The surface this binder covers is largely helical, with exposed hydrophobic side chains bordered by charged residues and loops. It belongs to PtuB, the HNH endonuclease effector of a retron Ec78 anti-phage system from Snodgrassella. Our 73-residue minibinder meets it mainly through its first and third helices. Every structure and binding effect here comes from computation, not experiment.

The target sequence: MRYIKRTAQMSCLNDARQNYSNWKEFKKENPSAYDSIIAQLINMQNGLCAYCECKLKKDYHVEHFRCRDQFPQNEFDWNNLFASCNNSDHCGRYKDDAKTDKYHIEDLLKPDIEADNPRKYFTNIPQGLIKINSNLTDREKDRALETLKVLNLNEKNLANRRKKSFATYLSCLQIIEKEKDFQRIIDMLEGTKYDDGFYSILESMLTPSNE

The starting binder: MSLSKIREYAIKTLEKLAKLVKKMGVDDEPLEIIEEYIEQAKNSDDSDTIAELVPEALFKVVEVIRRQRRRRR

Co-folded model of the target and the binder:
Amino acid sequence: MRYIKRTAQMSCLNDARQNYSNWKEFKKENPSAYDSIIAQLINMQNGLCAYCECKLKKDYHVEHFRCRDQFPQNEFDWNNLFASCNNSDHCGRYKDDAKTDKYHIEDLLKPDIEADNPRKYFTNIPQGLIKINSNLTDREKDRALETLKVLNLNEKNLANRRKKSFATYLSCLQIIEKEKDFQRIIDMLEGTKYDDGFYSILESMLTPSNE
Amino acid sequence: MSLSKIREYAIKTLEKLAKLVKKMGVDDEPLEIIEEYIEQAKNSDDSDTIAELVPEALFKVVEVIRRQRRRRR
């Protein structure tokens, strides 16, 4: 997870709140405004899923952090919206699945809140897992654990994708540090499908030593 | 790591990236992108913002170079 700097609310979201009874009706009746909202969310998130940081290409949705079923009053709140991948095994689809264990929304980290900045809570490790940082209160540790569980951010296939990205980004940094041939970086990122994302891995390699 | 140390490391890494990209003999656009990220690293007061600049520059530069190569095919 990466910290997300929330941009200003879009006027079309205000119009949607006034003109539609619910989000489902809005999406059905005004897909052009929906597309504008999700495009702004994706741009705000640098093209990455709000939770797992995978590159958002064609399979994504507007994610309600406070889900529509429990929080219908928040369904048009700009600050409640993210873009998420469509994977059913983690992130927004997993969180909102009826088969997922119950949780309290206050126990989840929200990636656009400065106090919830994921860099405080999480570290990427070479195995592709997310580890909880040690300099946390008991409440902060509990929230970090619940976030990993509810979003399933250490799901096996997701962890394997991060593991590959970790090895690739470490090699890219070594090429840069040693001032080697940039074409090696291009070839390496092409071979690993550099559009997978997970930019927090490379960011942590640049600032890892906040011991 | 202190804000000043994070800034120094980010700028040095971006300068090395620019040096590598310059050796490729590509158009000016990738170098202009890296210079914009260097200026942002110099002017930001937020260590999290600074830490993001290097990966963003790297992936954007790779994308631009690949796009230019596709246009030449």

Each mutant is compared with the reference, the best design so far, which at first is the starting binder.

Problem. Would the binder be predicted to bind better or worse after Phe59His?

Solution. Far better. In the binder's third helix, phenylalanine lies against the target's Tyr169, Leu189 and Tyr199. Histidine keeps those neighbours and adds hydrogen bonds to the target's Lys55 and Tyr169, while the binder's Pro55 and Glu56 come into contact with Tyr199. This partly polar site seems to prefer a ring that can hydrogen bond. The mutant becomes the reference.

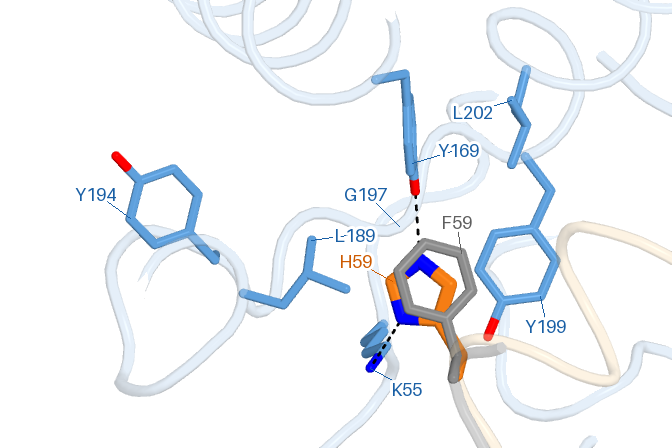
Phe59His, with the old side chain gray, the new one orange, and target residues including Lys55, Tyr169 and Tyr199 blue. Dashes in these pictures mark polar contacts in a single prediction; the text follows the consensus of the predictions, so the two can differ.

Problem. Does Tyr9Phe weaken or strengthen predicted binding?

Solution. Neither; it holds steady. Both rings rest against the target's Leu206 from the first helix, so the hydroxyl appears dispensable. The reference stands.

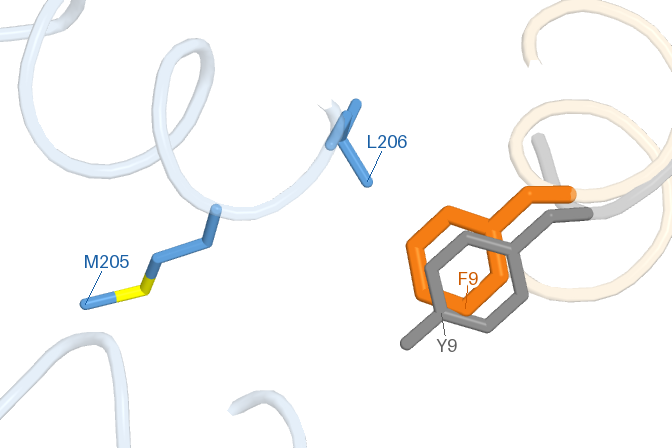
Tyr9Phe beside the target's Met205 and Leu206.

Problem. Is the Glu52Arg mutant expected to bind worse?

Solution. No, about equally. This third-helix glutamate forms a salt bridge with the target's Lys5 but sits near its like-charged Glu203. Arginine gives up the bridge and hydrogen bonds to the backbone of the target's Tyr3, yet approaches its positive Arg2. One repulsion apparently replaces another, and we keep glutamate.

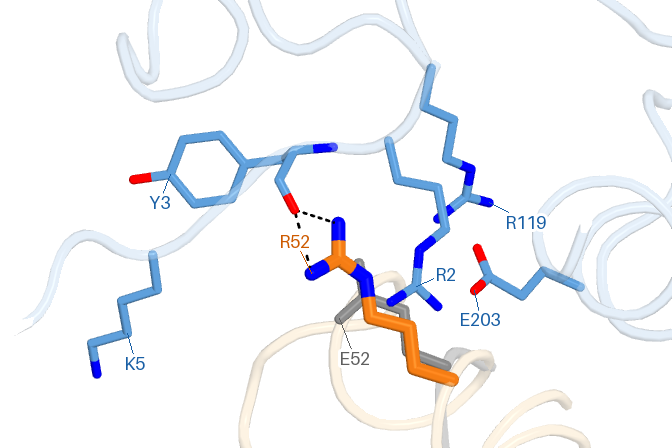
Glu52Arg among the target's Arg2, Tyr3, Lys5 and Glu203.

Problem. After Pro55Ala, would modelled binding be better or worse?

Solution. Worse. The binder's proline, in the third helix, nestles against the target's Tyr199, Leu202 and Glu203. Alanine reaches only Leu202, and the binder's His59 loses its hydrogen bond to the target's Lys55. Alanine is probably too small to fill the space, so proline stays.

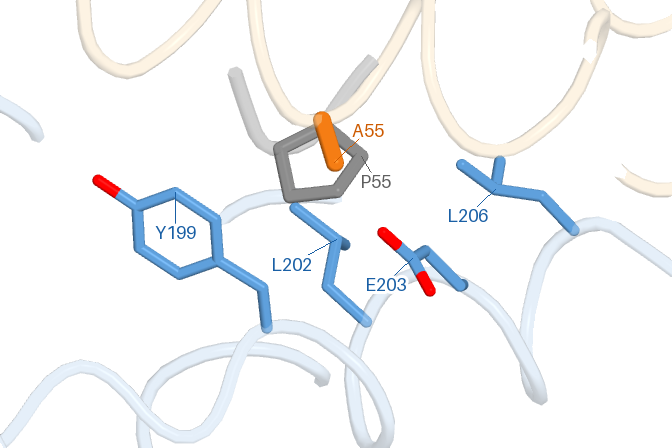
Pro55Ala with the target's Tyr199, Leu202 and Glu203.

Problem. Is Arg69Met predicted to weaken or strengthen binding?

Solution. Neither. Late in the third helix, arginine hydrogen bonds to the target's Gln183, which methionine only grazes. That peripheral bond seems to be worth little. The reference is unchanged.

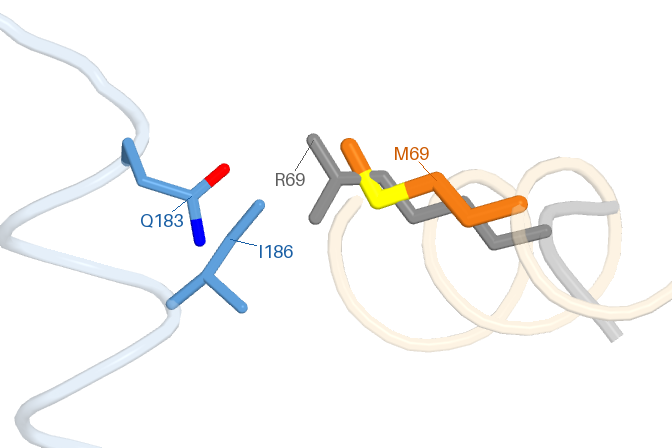
Arg69Met near the target's Gln183 and Ile186.

Problem. Should we expect the Leu20Met mutant to bind worse?

Solution. No, better. From the first helix, both side chains touch the target's Ile175, Ile176, Glu179 and Phe182, and methionine gives up a contact with its Lys180. Nearby, the binder's Leu17 now meets Ile176, and its Lys16 hydrogen bonds to the backbone of the target's Glu177. Perhaps the flexible, unbranched chain lets its neighbours settle closer. Met20 joins the reference.

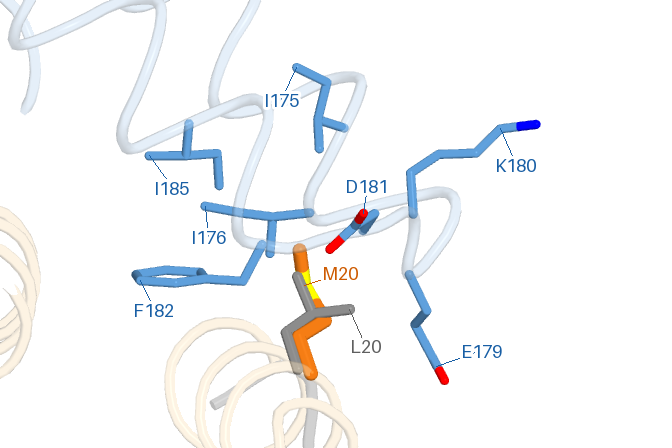
Leu20Met with the target's Ile175, Ile176, Glu179 and Phe182.

Problem. Would predicted binding be better or worse with Arg66Lys?

Solution. Neither, it should be similar. Either residue reaches from the third helix to form a salt bridge with the target's Glu190, so the two positive side chains look interchangeable. We keep arginine.

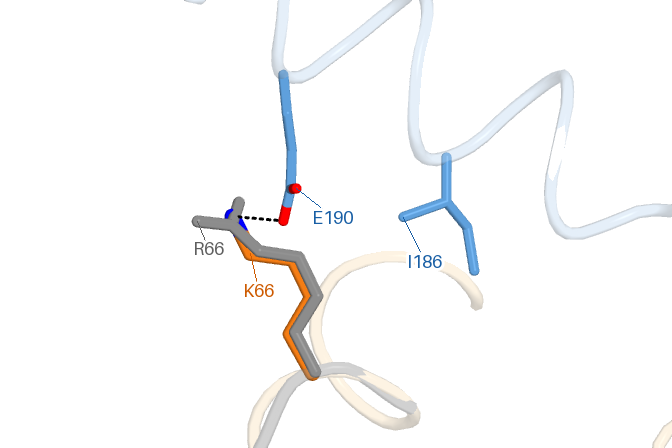
Arg66Lys beside the target's Ile186 and Glu190.

Problem. Does Pro55Tyr weaken or strengthen the modelled interaction?

Solution. It weakens it greatly. Tyrosine keeps proline's contacts with the target's Tyr199 and Leu202, leaves Glu203, reaches Tyr169 and hydrogen bonds to the backbone of Asp196. But the binder's Asp48 loses its hydrogen bond to the target's Asn117 and ends up near the like-charged Glu203. The bulky ring probably disturbs how the helix sits, despite its new partners. Proline remains.

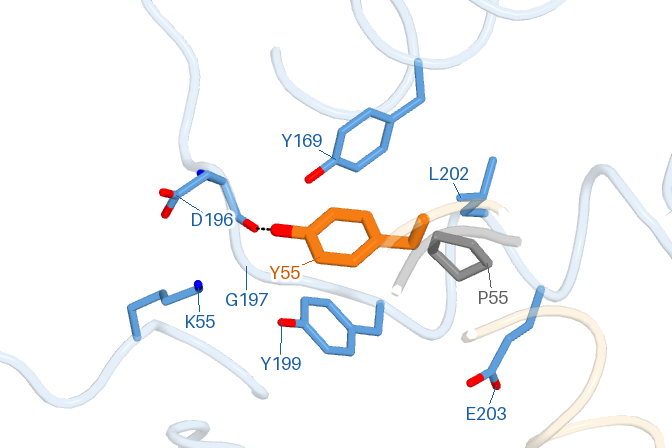
Pro55Tyr with the target's Tyr169, Asp196, Tyr199 and Leu202.

Problem. Is the Met20Leu + Pro55Asn + Arg69Lys mutant predicted to bind worse?

Solution. Yes, worse. The binder shifts on the target. Its Leu20 moves away from the target's Ile175 and Ile176 toward Ile185 and Ile186, and its Lys69 leaves Gln183 for Glu190. The binder's Asn55 adds hydrogen bonds to the target's Glu203 and the backbone of Tyr199, while its Lys16 loses the salt bridge to Glu177. Undoing Met20 plausibly contributes, but we cannot divide the blame. None of these changes is kept.

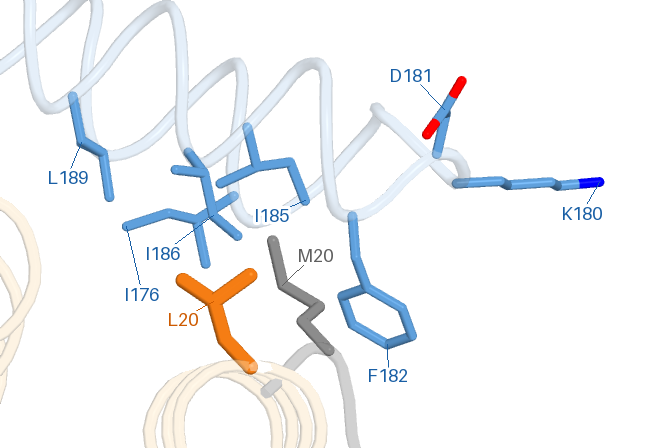
Met20Leu, one change in this mutant, with the target's Ile176, Phe182, Ile185 and Ile186.

Problem. Would the binder be expected to bind better or worse after Met1Val + Ala51Arg + Glu52Gln?

Solution. Better. At the binder's N-terminus, valine touches the target's Pro208 as methionine did. In the third helix, Ala51 scarcely reached the target, whereas arginine hydrogen bonds to its Thr207 and lies against its Arg119, despite their like charge. The binder's Gln52 removes a negative charge beside the target's Glu203 and hydrogen bonds to Arg2 and the backbone of Tyr3. Any of these could help, and none is isolated. Together they make the new reference.

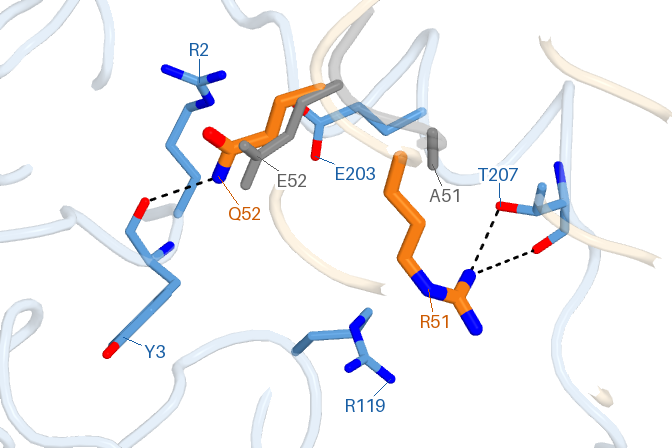
Glu52Gln and Ala51Arg with the target's Arg2, Tyr3, Arg119, Glu203 and Thr207.

Problem. Does Met20Glu + Arg51Ser + Val54Tyr weaken or strengthen computed binding?

Solution. Neither; it is steady. The binder's Glu20 loses methionine's contacts with the target's Ile175 and Phe182 and sits near the like-charged Glu179, and its Ser51 gives up the bond to Thr207. In the third helix, however, Tyr54 extends beyond valine's partner, the target's Leu206, to Leu173 and Leu202. Gains may offset losses, though we cannot separate them. The reference stands.

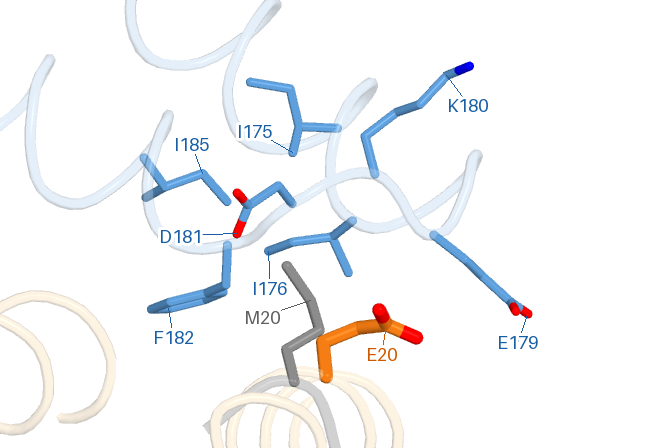
Met20Glu, one change in this mutant, with the target's Ile176, Glu179 and Phe182.

Problem. Is the Asp46Asn mutant going to bind worse, by prediction?

Solution. No, about equally. This binder loop residue loses its salt bridge to the target's Lys5 and merely brushes its Glu114. An ion pair at the edge may add little because water competes for it. We keep aspartate.

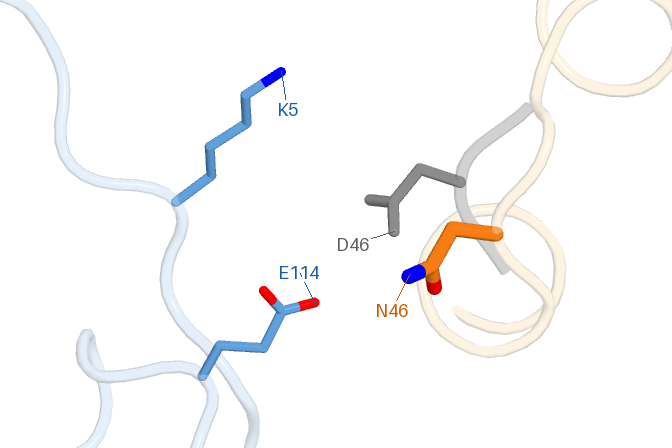
Asp46Asn near the target's Lys5 and Glu114.

Problem. With Leu17Val, would modelled binding be better or worse?

Solution. Neither, it should be similar. Like leucine, valine touches the target's Ile176 and Phe182 from the first helix, so a smaller hydrophobic side chain seems sufficient. Leucine stays.

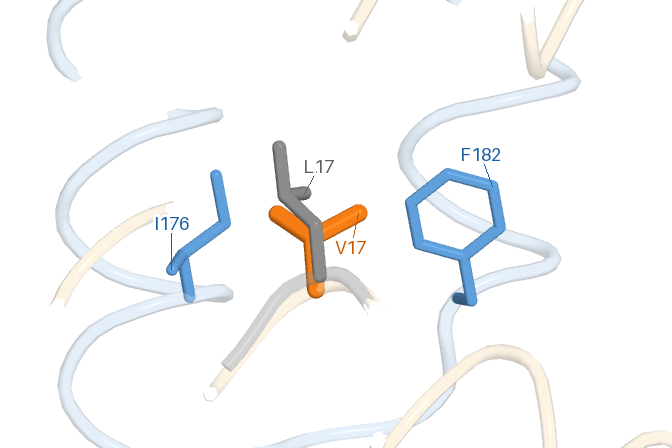
Leu17Val against the target's Ile176 and Phe182.

Problem. Is Asp48Gln expected to weaken or strengthen binding?

Solution. Neither. Early in the third helix, glutamine loses aspartate's salt bridge to the target's Arg119 but still touches its Tyr3 and hydrogen bonds to its Asn117. The charge appears optional, and the reference is unchanged.

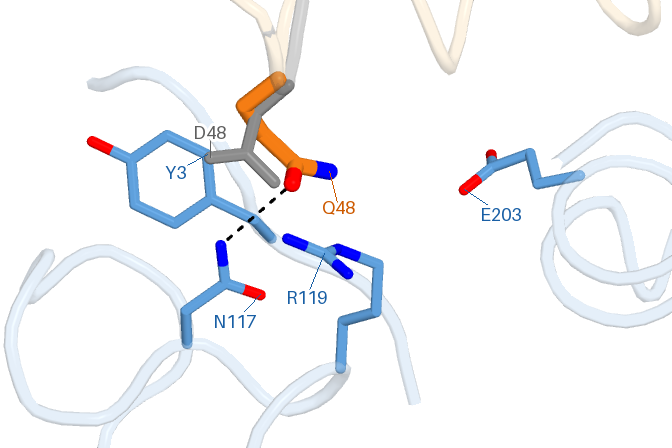
Asp48Gln with the target's Tyr3, Asn117 and Arg119.

Problem. Is the Glu56Asp mutant predicted to bind worse?

Solution. No, about equally. The shorter acid, in the third helix, preserves the salt bridge to the target's Arg2, the hydrogen bond to its Asn46 and the contact with its Tyr199. The binder's Gln52 loses its bond to Arg2 at no evident cost. We keep glutamate.

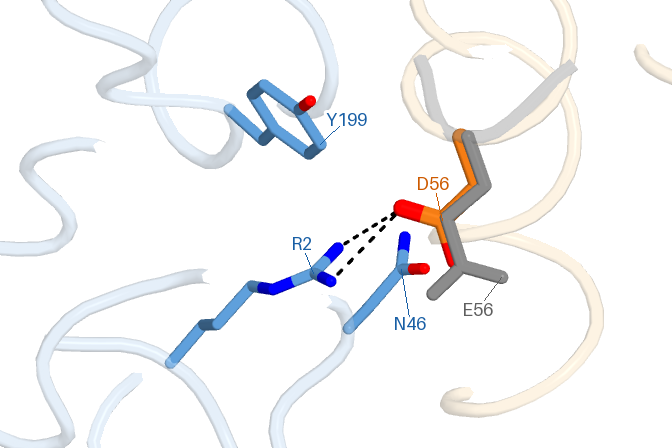
Glu56Asp with the target's Arg2, Asn46 and Tyr199.

The best design overall carries Met1Val + Leu20Met + Ala51Arg + Glu52Gln + Phe59His. It is predicted to bind far better than the starting binder, with a confidently modelled interface.

Its sequence: VSLSKIREYAIKTLEKLAKMVKKMGVDDEPLEIIEEYIEQAKNSDDSDTIRQLVPEALHKVVEVIRRQRRRRR

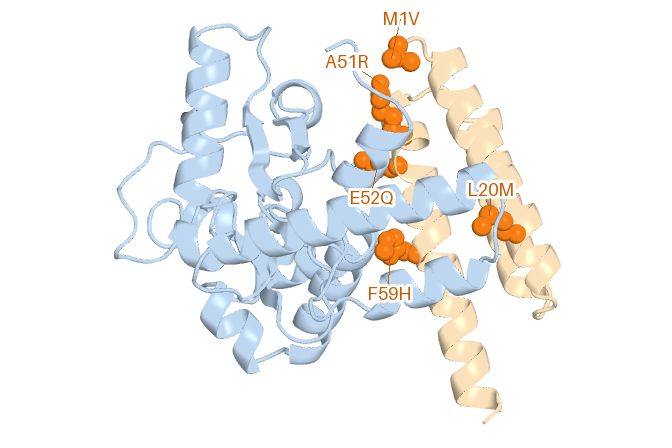
The final complex, with the target pale blue, the binder pale orange and the changed side chains as orange spheres.

What, then, does this target want? The predictions favor hydrophobic cover around its Ile176, Phe182, Ile186 and Leu189, supplied by the binder's Leu17, Met20, Val21, Met24, Leu58, Val61, Val62 and Ile65. Methionine is preferred to leucine at 20, while valine also serves at 17.

The clearest preferences lie around the target's Tyr199. The predictions favor histidine at binder position 59, where it combines packing with hydrogen bonds to the target's Lys55 and Tyr169. At binder position 55 they favor compact proline. Avoid shrinking it to alanine and, above all, enlarging it to tyrosine.

The polar rim is more forgiving. The binder's Val1, Arg51 and Gln52 are favored as a set. Either acid suits binder position 56, and arginine or lysine suits 66, while the charge at 46, 48 or 69 can be removed singly with little predicted effect. Here a side chain's fit appears to matter more than any one salt bridge at the edge.